Scientist: This site on a bacterial hemoglobin mixes aromatic and aliphatic side chains with charged ones. How does a minibinder cover the oily surface without stranding a charge away from water?

The target sequence: MRELAPEDEIYARIGEEGFARLVAAFYRRVFDDDILGPMYPRHDMAGAEARLRDFLVGRFGGPQRYIAQRGHPRLRARHMPFKLDLRARDRWVALMEAALAEVQLEPGSAATLRGFFADTATFLMNSG

The starting binder: QSFEEIMERMAEMGLEEFPLEEEDRRVIERYLRKMRAGGSSVSAEESERAREILRRALRHIFL

Modelled complex:
Amino acid sequence: MRELAPEDEIYARIGEEGFARLVAAFYRRVFDDDILGPMYPRHDMAGAEARLRDFLVGRFGGPQRYIAQRGHPRLRARHMPFKLDLRARDRWVALMEAALAEVQLEPGSAATLRGFFADTATFLMNSG
Amino acid sequence: QSFEEIMERMAEMGLEEFPLEEEDRRVIERYLRKMRAGGSSVSAEESERAREILRRALRHIFL
Repeated sequence: MRELAPEDEIYARIGEEGFARLVAAFYRRVFDDDILGPMYPRHDMAGAEARLRDFLVGRFGGPQRYIAQRGHPRLRARHMPFKLDLRARDRWVALMEAALAEVQLEPGSAATLRGFFADTATFLMNSG
Repeated sequence: QSFEEIMERMAEMGLEEFPLEEEDRRVIERYLRKMRAGGSSVSAEESERAREILRRALRHIFL
């Protein structure tokens, strides 16, 4: 691998389709996972998939669709009953790594996304 | 990887993209303003509040 793709160029390199394929591969694995599955909105997995896909698209240089769907107080309760422990964090990373391996994105883009996912998963678990 | 490093990276994305209530957004924006000014005026309470707000928002996106 020659070097990491710049974050703001990833959308140009992998497109809507690249993010859609990655997130779909990830959520397919999450749905049946014994640790992560129960943590996700089982009756709205399509919504969860769309939120992550749209966030990543906007985060990595694409159109910013996610902003239009932000923020209801009721979502706070869904977020908080359980902390993301080390076991869940490791599983999250493992499933995302498996999704990355499946979809075969441009190598520089995959490398940048991999680093981002590892950092994000660690943050979700603890404060450092 | 300190919380501050994670927060700075995510602030570069634009906080308006996070699912935050208006009050929570103001807390995060104030925190980031103080951190960009050197961070010496940020109390432990302010840091913990900002951390929890951001973690909650990110869980909505990723979980």

Colleague: We can compare variants with the parent sequence, the best design at each point. All structures and binding effects here, however plausible, are predicted rather than measured.

Scientist: What does R9K+R25Y+R59M do to the binder?

Colleague: Binder R9 grazes target R59, binder R25 has no lasting contact, and binder R59 hydrogen-bonds to the backbone of target L124. Computed binding is about level, so the parent sequence stays. K9 pairs with target E7 but lies near the like charge of target R59, while M59 trades the hydrogen bond for packing against target M80, L84 and L124. Gains and costs may cancel.

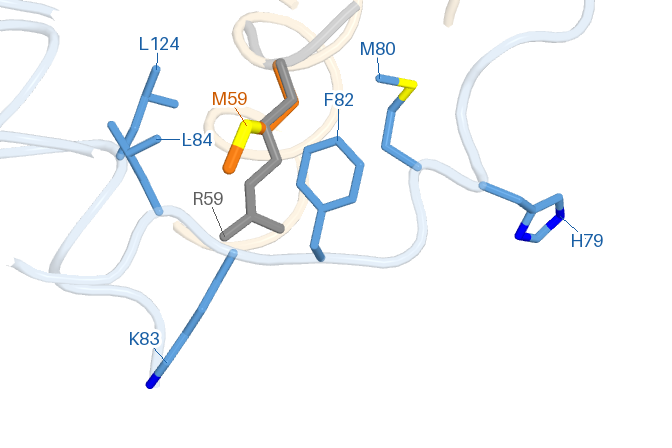
R59M near target M80, L84 and L124, with the old side chain gray, the new one orange and target residues blue. Each close-up shows one of several predicted models, with close polar atoms joined by dashes; only those that persist from model to model count as bonds in the text.

Scientist: And F62S?

Colleague: F62, in helix 3, nestles among target L52, F55, W92, F116, T120 and L124, its backbone hydrogen-bonded to target Y40. Computed binding goes down. No reliable pose emerges, probably because a small polar serine cannot fill that hydrophobic pocket.

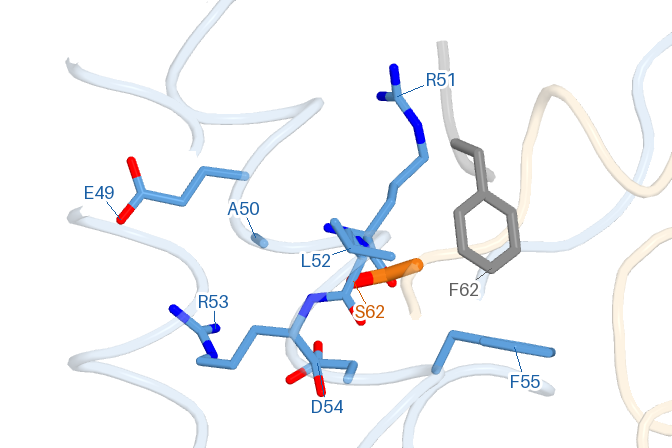
F62S laid onto the earlier pose, near target R51, L52 and F55.

Scientist: What about E17F, in helix 1?

Colleague: E17 only brushes target Q64, Y66 and I67. This variant is far superior by the score and becomes the parent sequence. F17 rests against target G58, R59 and Q64, and the pose shifts: binder M7 and M10 reach target F123 and binder M13 reaches target F116, though binder Q1, F3 and R59 lose contacts. The ring seems to seat helix 1 more favorably.

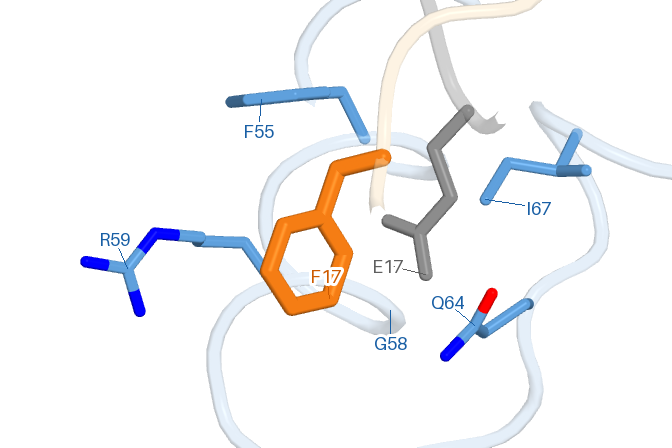
E17F beside target G58, R59 and Q64.

Scientist: How does I61E fare?

Colleague: I61, in helix 3, lies against target L52, F55 and Y66. Computed binding goes down. E61 keeps target F55 and forms a salt bridge with target R70, but binder H60 lets go of target R51. The ion pair apparently cannot repay the lost nonpolar packing.

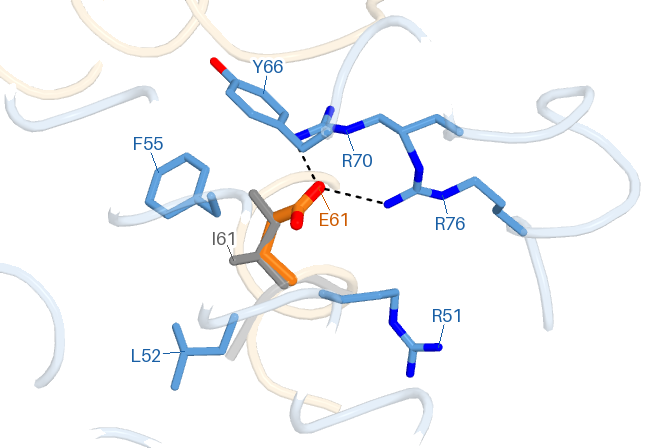
I61E among target L52, F55, Y66 and R70.

Scientist: What happens with F17D?

Colleague: F17 covers target G58, R59 and Q64. The variant is inferior by the score. D17 hardly reaches the target, and in the shifted pose binder M7 and M10 leave target F123. As with glutamate, a carboxylate seems a poor substitute for a broad ring here.

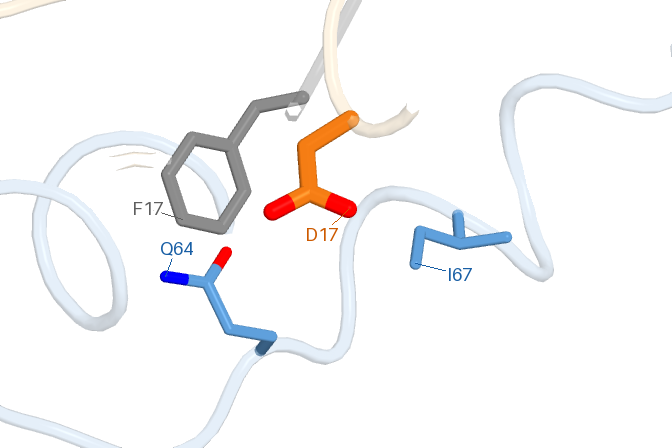
F17D near target Q64 and I67, with the old binder laid onto the new pose.

Scientist: And L58Q, in helix 3?

Colleague: L58 leans on target F123 and L124. Computed binding goes down sharply, and the binder cannot be placed with confidence. Burying an amide against those oily side chains would probably cost it its hydrogen bonds to water.

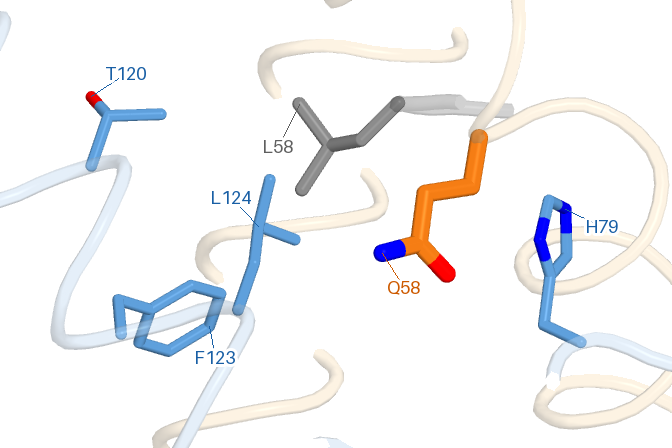
L58Q beside target F123 and L124.

Scientist: What comes of R51K+L54Q+L63I?

Colleague: Binder R51 hydrogen-bonds to the backbone of target S127, L54 touches target F123, and the terminal L63 meets target Y40. The combination is far inferior by the score, with no dependable pose. A polar residue at 54 is a plausible cause, but the changes cannot be separated.

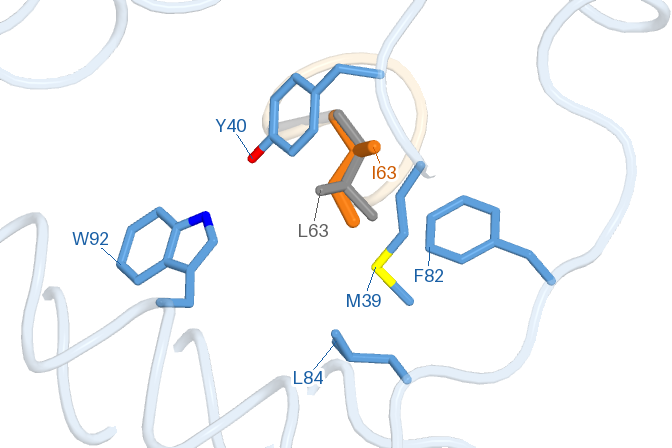
L63I near target M39, Y40, F82 and W92.

Scientist: How about H60K?

Colleague: H60, in helix 3, lies against target R51 and hydrogen-bonds to it through its own backbone. Computed binding goes down. K60 finds no stable partner, and helix 1 loses contacts with target F116 and F123 as the pose moves. The nearby arginine may repel lysine.

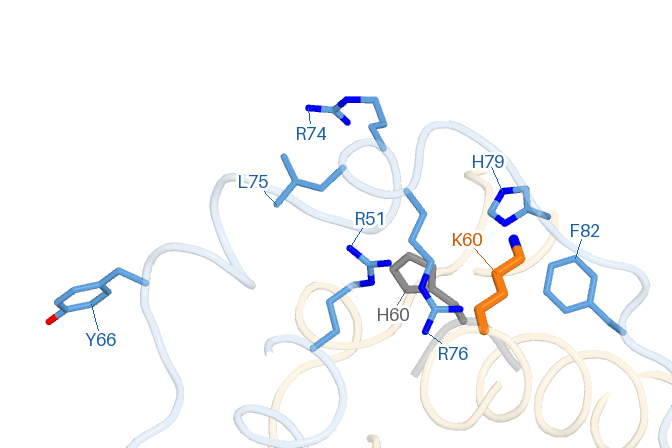
H60K near target R51, Y66 and R76.

Scientist: And E21T+R51L+F62L?

Colleague: Binder E21 skims target R76, binder R51 bonds to the backbone of target S127, and F62 fills its pocket. Computed binding goes down a long way. T21 and L51 make little or no contact, while L62 touches target T120 and L124 but misses the pocket's aromatic walls. Underfilling may contribute, as may either other change.

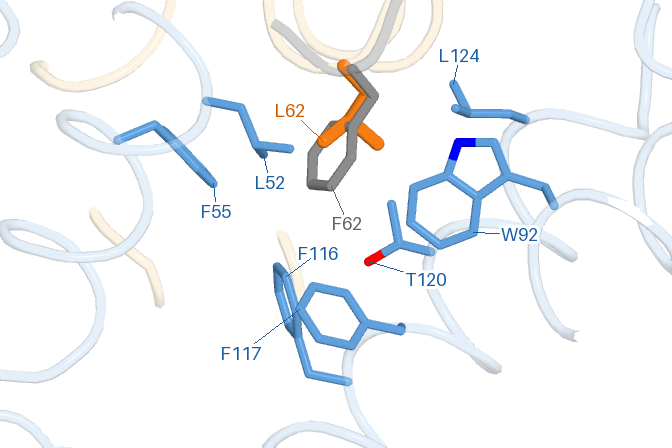
F62L among target F55, W92, F116, T120 and L124.

Scientist: What does R9M do?

Colleague: In this parent sequence, R9 on helix 1 forms a salt bridge with target D119. By the score, the variant is inferior. M9 turns to target F55 and R59, and binder M7 and M10 slip off target F123. A positive charge, which the earlier lysine preserved, may help align the helix.

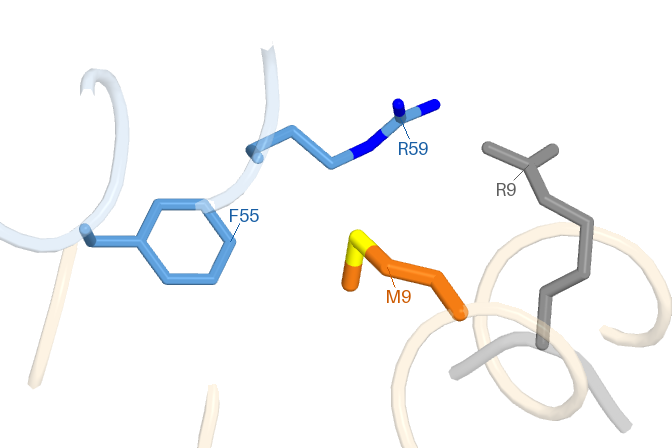
R9M near target F55 and R59, with the old binder laid onto the new pose.

Scientist: And E21D?

Colleague: E21 sits in a loop, just within reach of target R76. Computed binding goes down steeply. D21 has no persistent contact, and binder M7, M10 and M13 lose packing against target F123 and F116. The local contacts don't explain so large an effect.

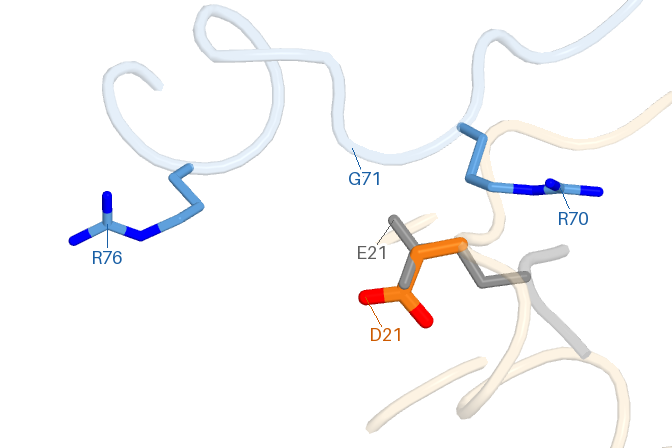
E21D near target R70, G71 and R76.

Scientist: What about L63K?

Colleague: L63 rests on target Y40. The variant is far inferior by the score, and its placement is uncertain. This largely hydrophobic corner probably offers a charged amine little compensation for leaving water.

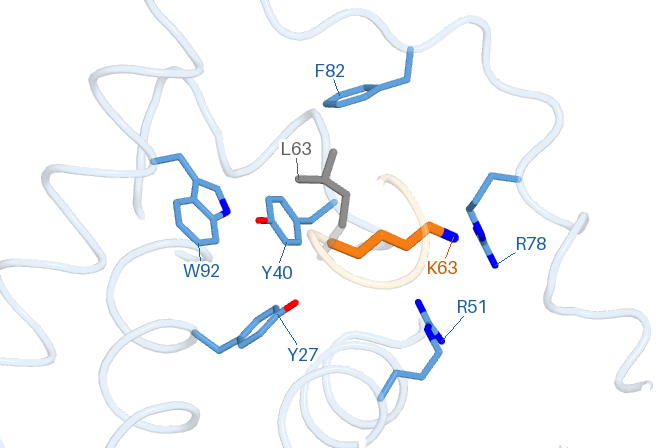
L63K laid onto the earlier pose, near target Y40, F82 and W92.

Scientist: How does E16D+L58V+L63M compare?

Colleague: E16 grazes target Q64 and I67, L58 touches target F123 and L124, and L63 meets target Y40. Computed binding goes down. D16 stays peripheral, V58 keeps its partners and M63 adds target M39 and L84, but binder M10, M13 and P19 lose contacts. Those losses may outweigh the gains, though no single change can be blamed.

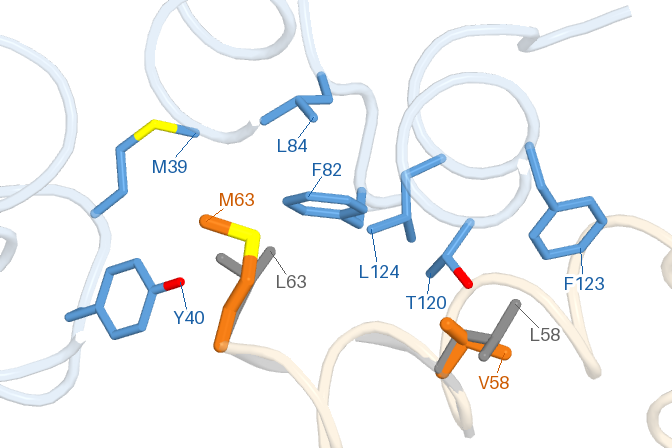
L63M and L58V with target M39, Y40, L84, F123 and L124.

Scientist: And R51Q in the binder?

Colleague: That arginine reaches from helix 3 to the backbone of target S127. The result is inferior by the score. Q51 merely brushes target F123, the pose shifts, and binder R9 loses its salt bridge. Arginine's long reach may steady this edge.

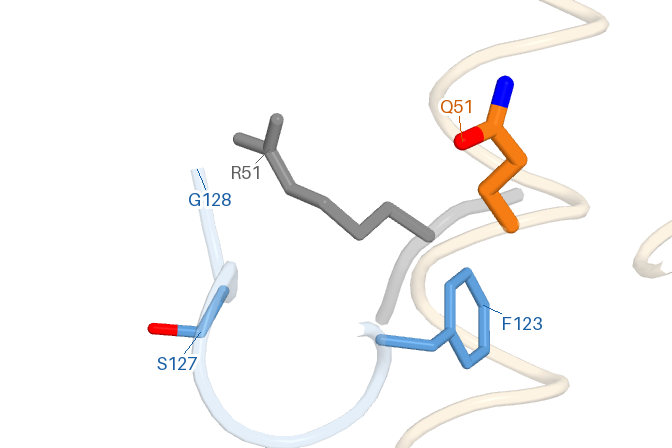
R51Q near target F123, S127 and G128.

Scientist: What happens with M7Q?

Colleague: M7, in helix 1, lies against target F123. Computed binding goes up greatly, giving a new parent sequence. Q7 still touches that ring and binder F3 joins it, while I6 meets target D119 and R55 bonds to the backbone of target N126. Glutamine may suit a partly exposed rim, but its own contact doesn't explain the size of the gain.

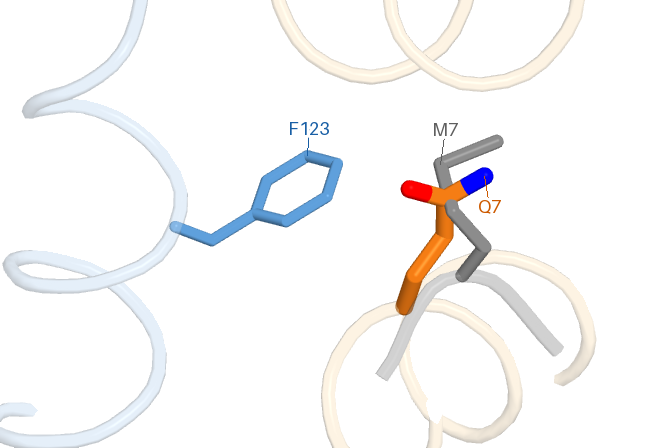
M7Q beside target F123.

Scientist: And R59F in the binder?

Colleague: That helix 3 arginine now only skims target F82 and L124. By the score, the variant is far inferior. F59 presses against target F82, K83, L84 and L124, but the pose shifts and binder I6, Q7 and M10 lose contacts. A rigid ring may pull the binder out of line, whereas flexible methionine was tolerated in an earlier combination.

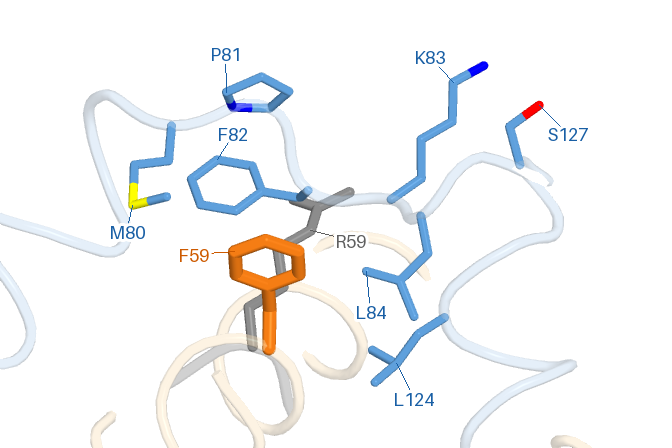
R59F among target F82, K83, L84 and L124.

Scientist: What about R55W+H60Y+L63F?

Colleague: R55 bonds to the backbone of target F123 and N126, H60 contacts target R51, Y66 and R76, and L63 touches target Y40 and F82. Computed binding goes up, and all three changes carry forward. W55 covers target F82 and L124, bonding to the latter's backbone. Y60 keeps the backbone bond to target R51 and reaches target L75 and R78, while F63 adds target M39, L84 and W92. Larger rings probably bury more surface, though the credit cannot be divided.

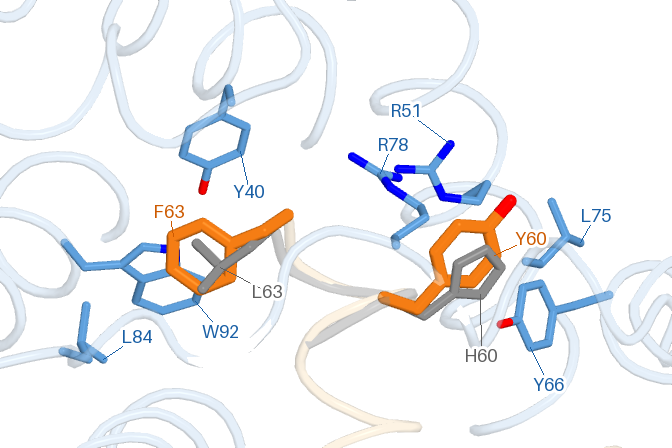
L63F and H60Y with target Y40, R51, L75 and W92.

Scientist: How does F62M fare?

Colleague: F62 sits among target L52, W92, F116, F117 and T120. Computed binding goes down. M62 stays in the pocket and keeps the backbone bond to target Y40, but loses target W92 and F117. Together with serine and leucine, this suggests that the ring's shape matters as well as its oiliness.

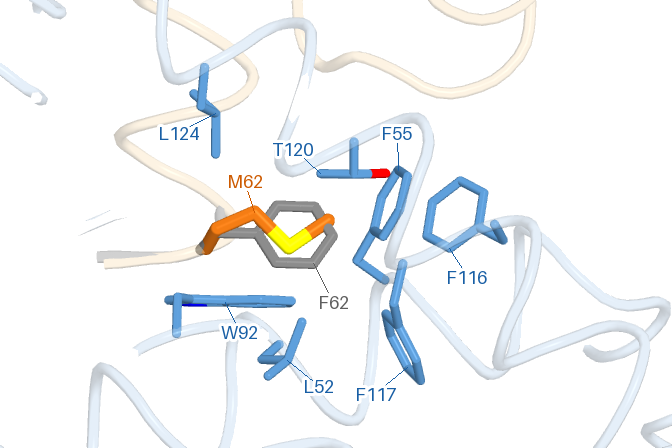
F62M among target L52, W92, F116 and F117.

Scientist: And F3Y+E16R+A57H?

Colleague: F3 touches target F123, E16 grazes target Q64 and I67, and A57, in helix 3, has no regular partner. The variant is superior by the score and is kept. Y3 retains the packing and adds a hydrogen bond to the backbone of target F123, H57 reaches target L75, and R16 remains peripheral. Either new contact could help, but neither is isolated.

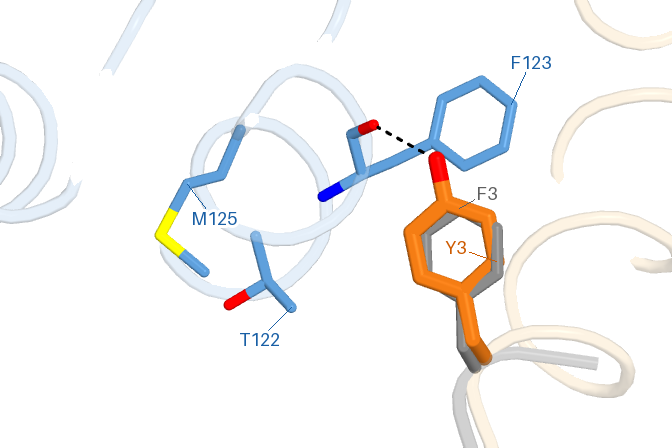
F3Y beside target T122, F123 and M125.

Scientist: Which design is best overall?

Colleague: That last variant, carrying F3Y+M7Q+E16R+E17F+R55W+A57H+H60Y+L63F. Its computed binding is far above the start's, and its interface is confidently predicted.

Its sequence: QSYEEIQERMAEMGLRFFPLEEEDRRVIERYLRKMRAGGSSVSAEESERAREILWRHLRYIFF

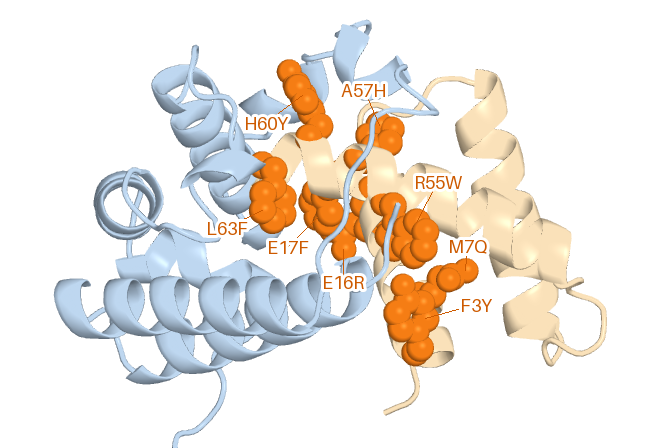
The final complex, with the target pale blue, the binder pale orange and side chains that differ from the start as orange spheres.

Scientist: So what does this target want from a binder?

Colleague: The predictions favor a hydrophobic end to helix 3: phenylalanine at 62 in the pocket around target W92 and F116, isoleucine at 61 against target L52 and F55, leucine at 58 on target F123 and L124, and a large nonpolar residue at 63 by target Y40. On helix 1 they favor phenylalanine at 17 over target G58 and R59, glutamine at 7 beside target F123, and a positive charge at 9 near target D119. Binder R51 and E21 appear worth keeping, while Y3, W55, H57, Y60 and F63 have support only in combinations.

They disfavor polar or charged replacements in the oily core, acids at binder position 17, lysine at 60 and phenylalanine at 59. Extra local contacts are not expected to help when they draw helix 1 away from target D119 and F123.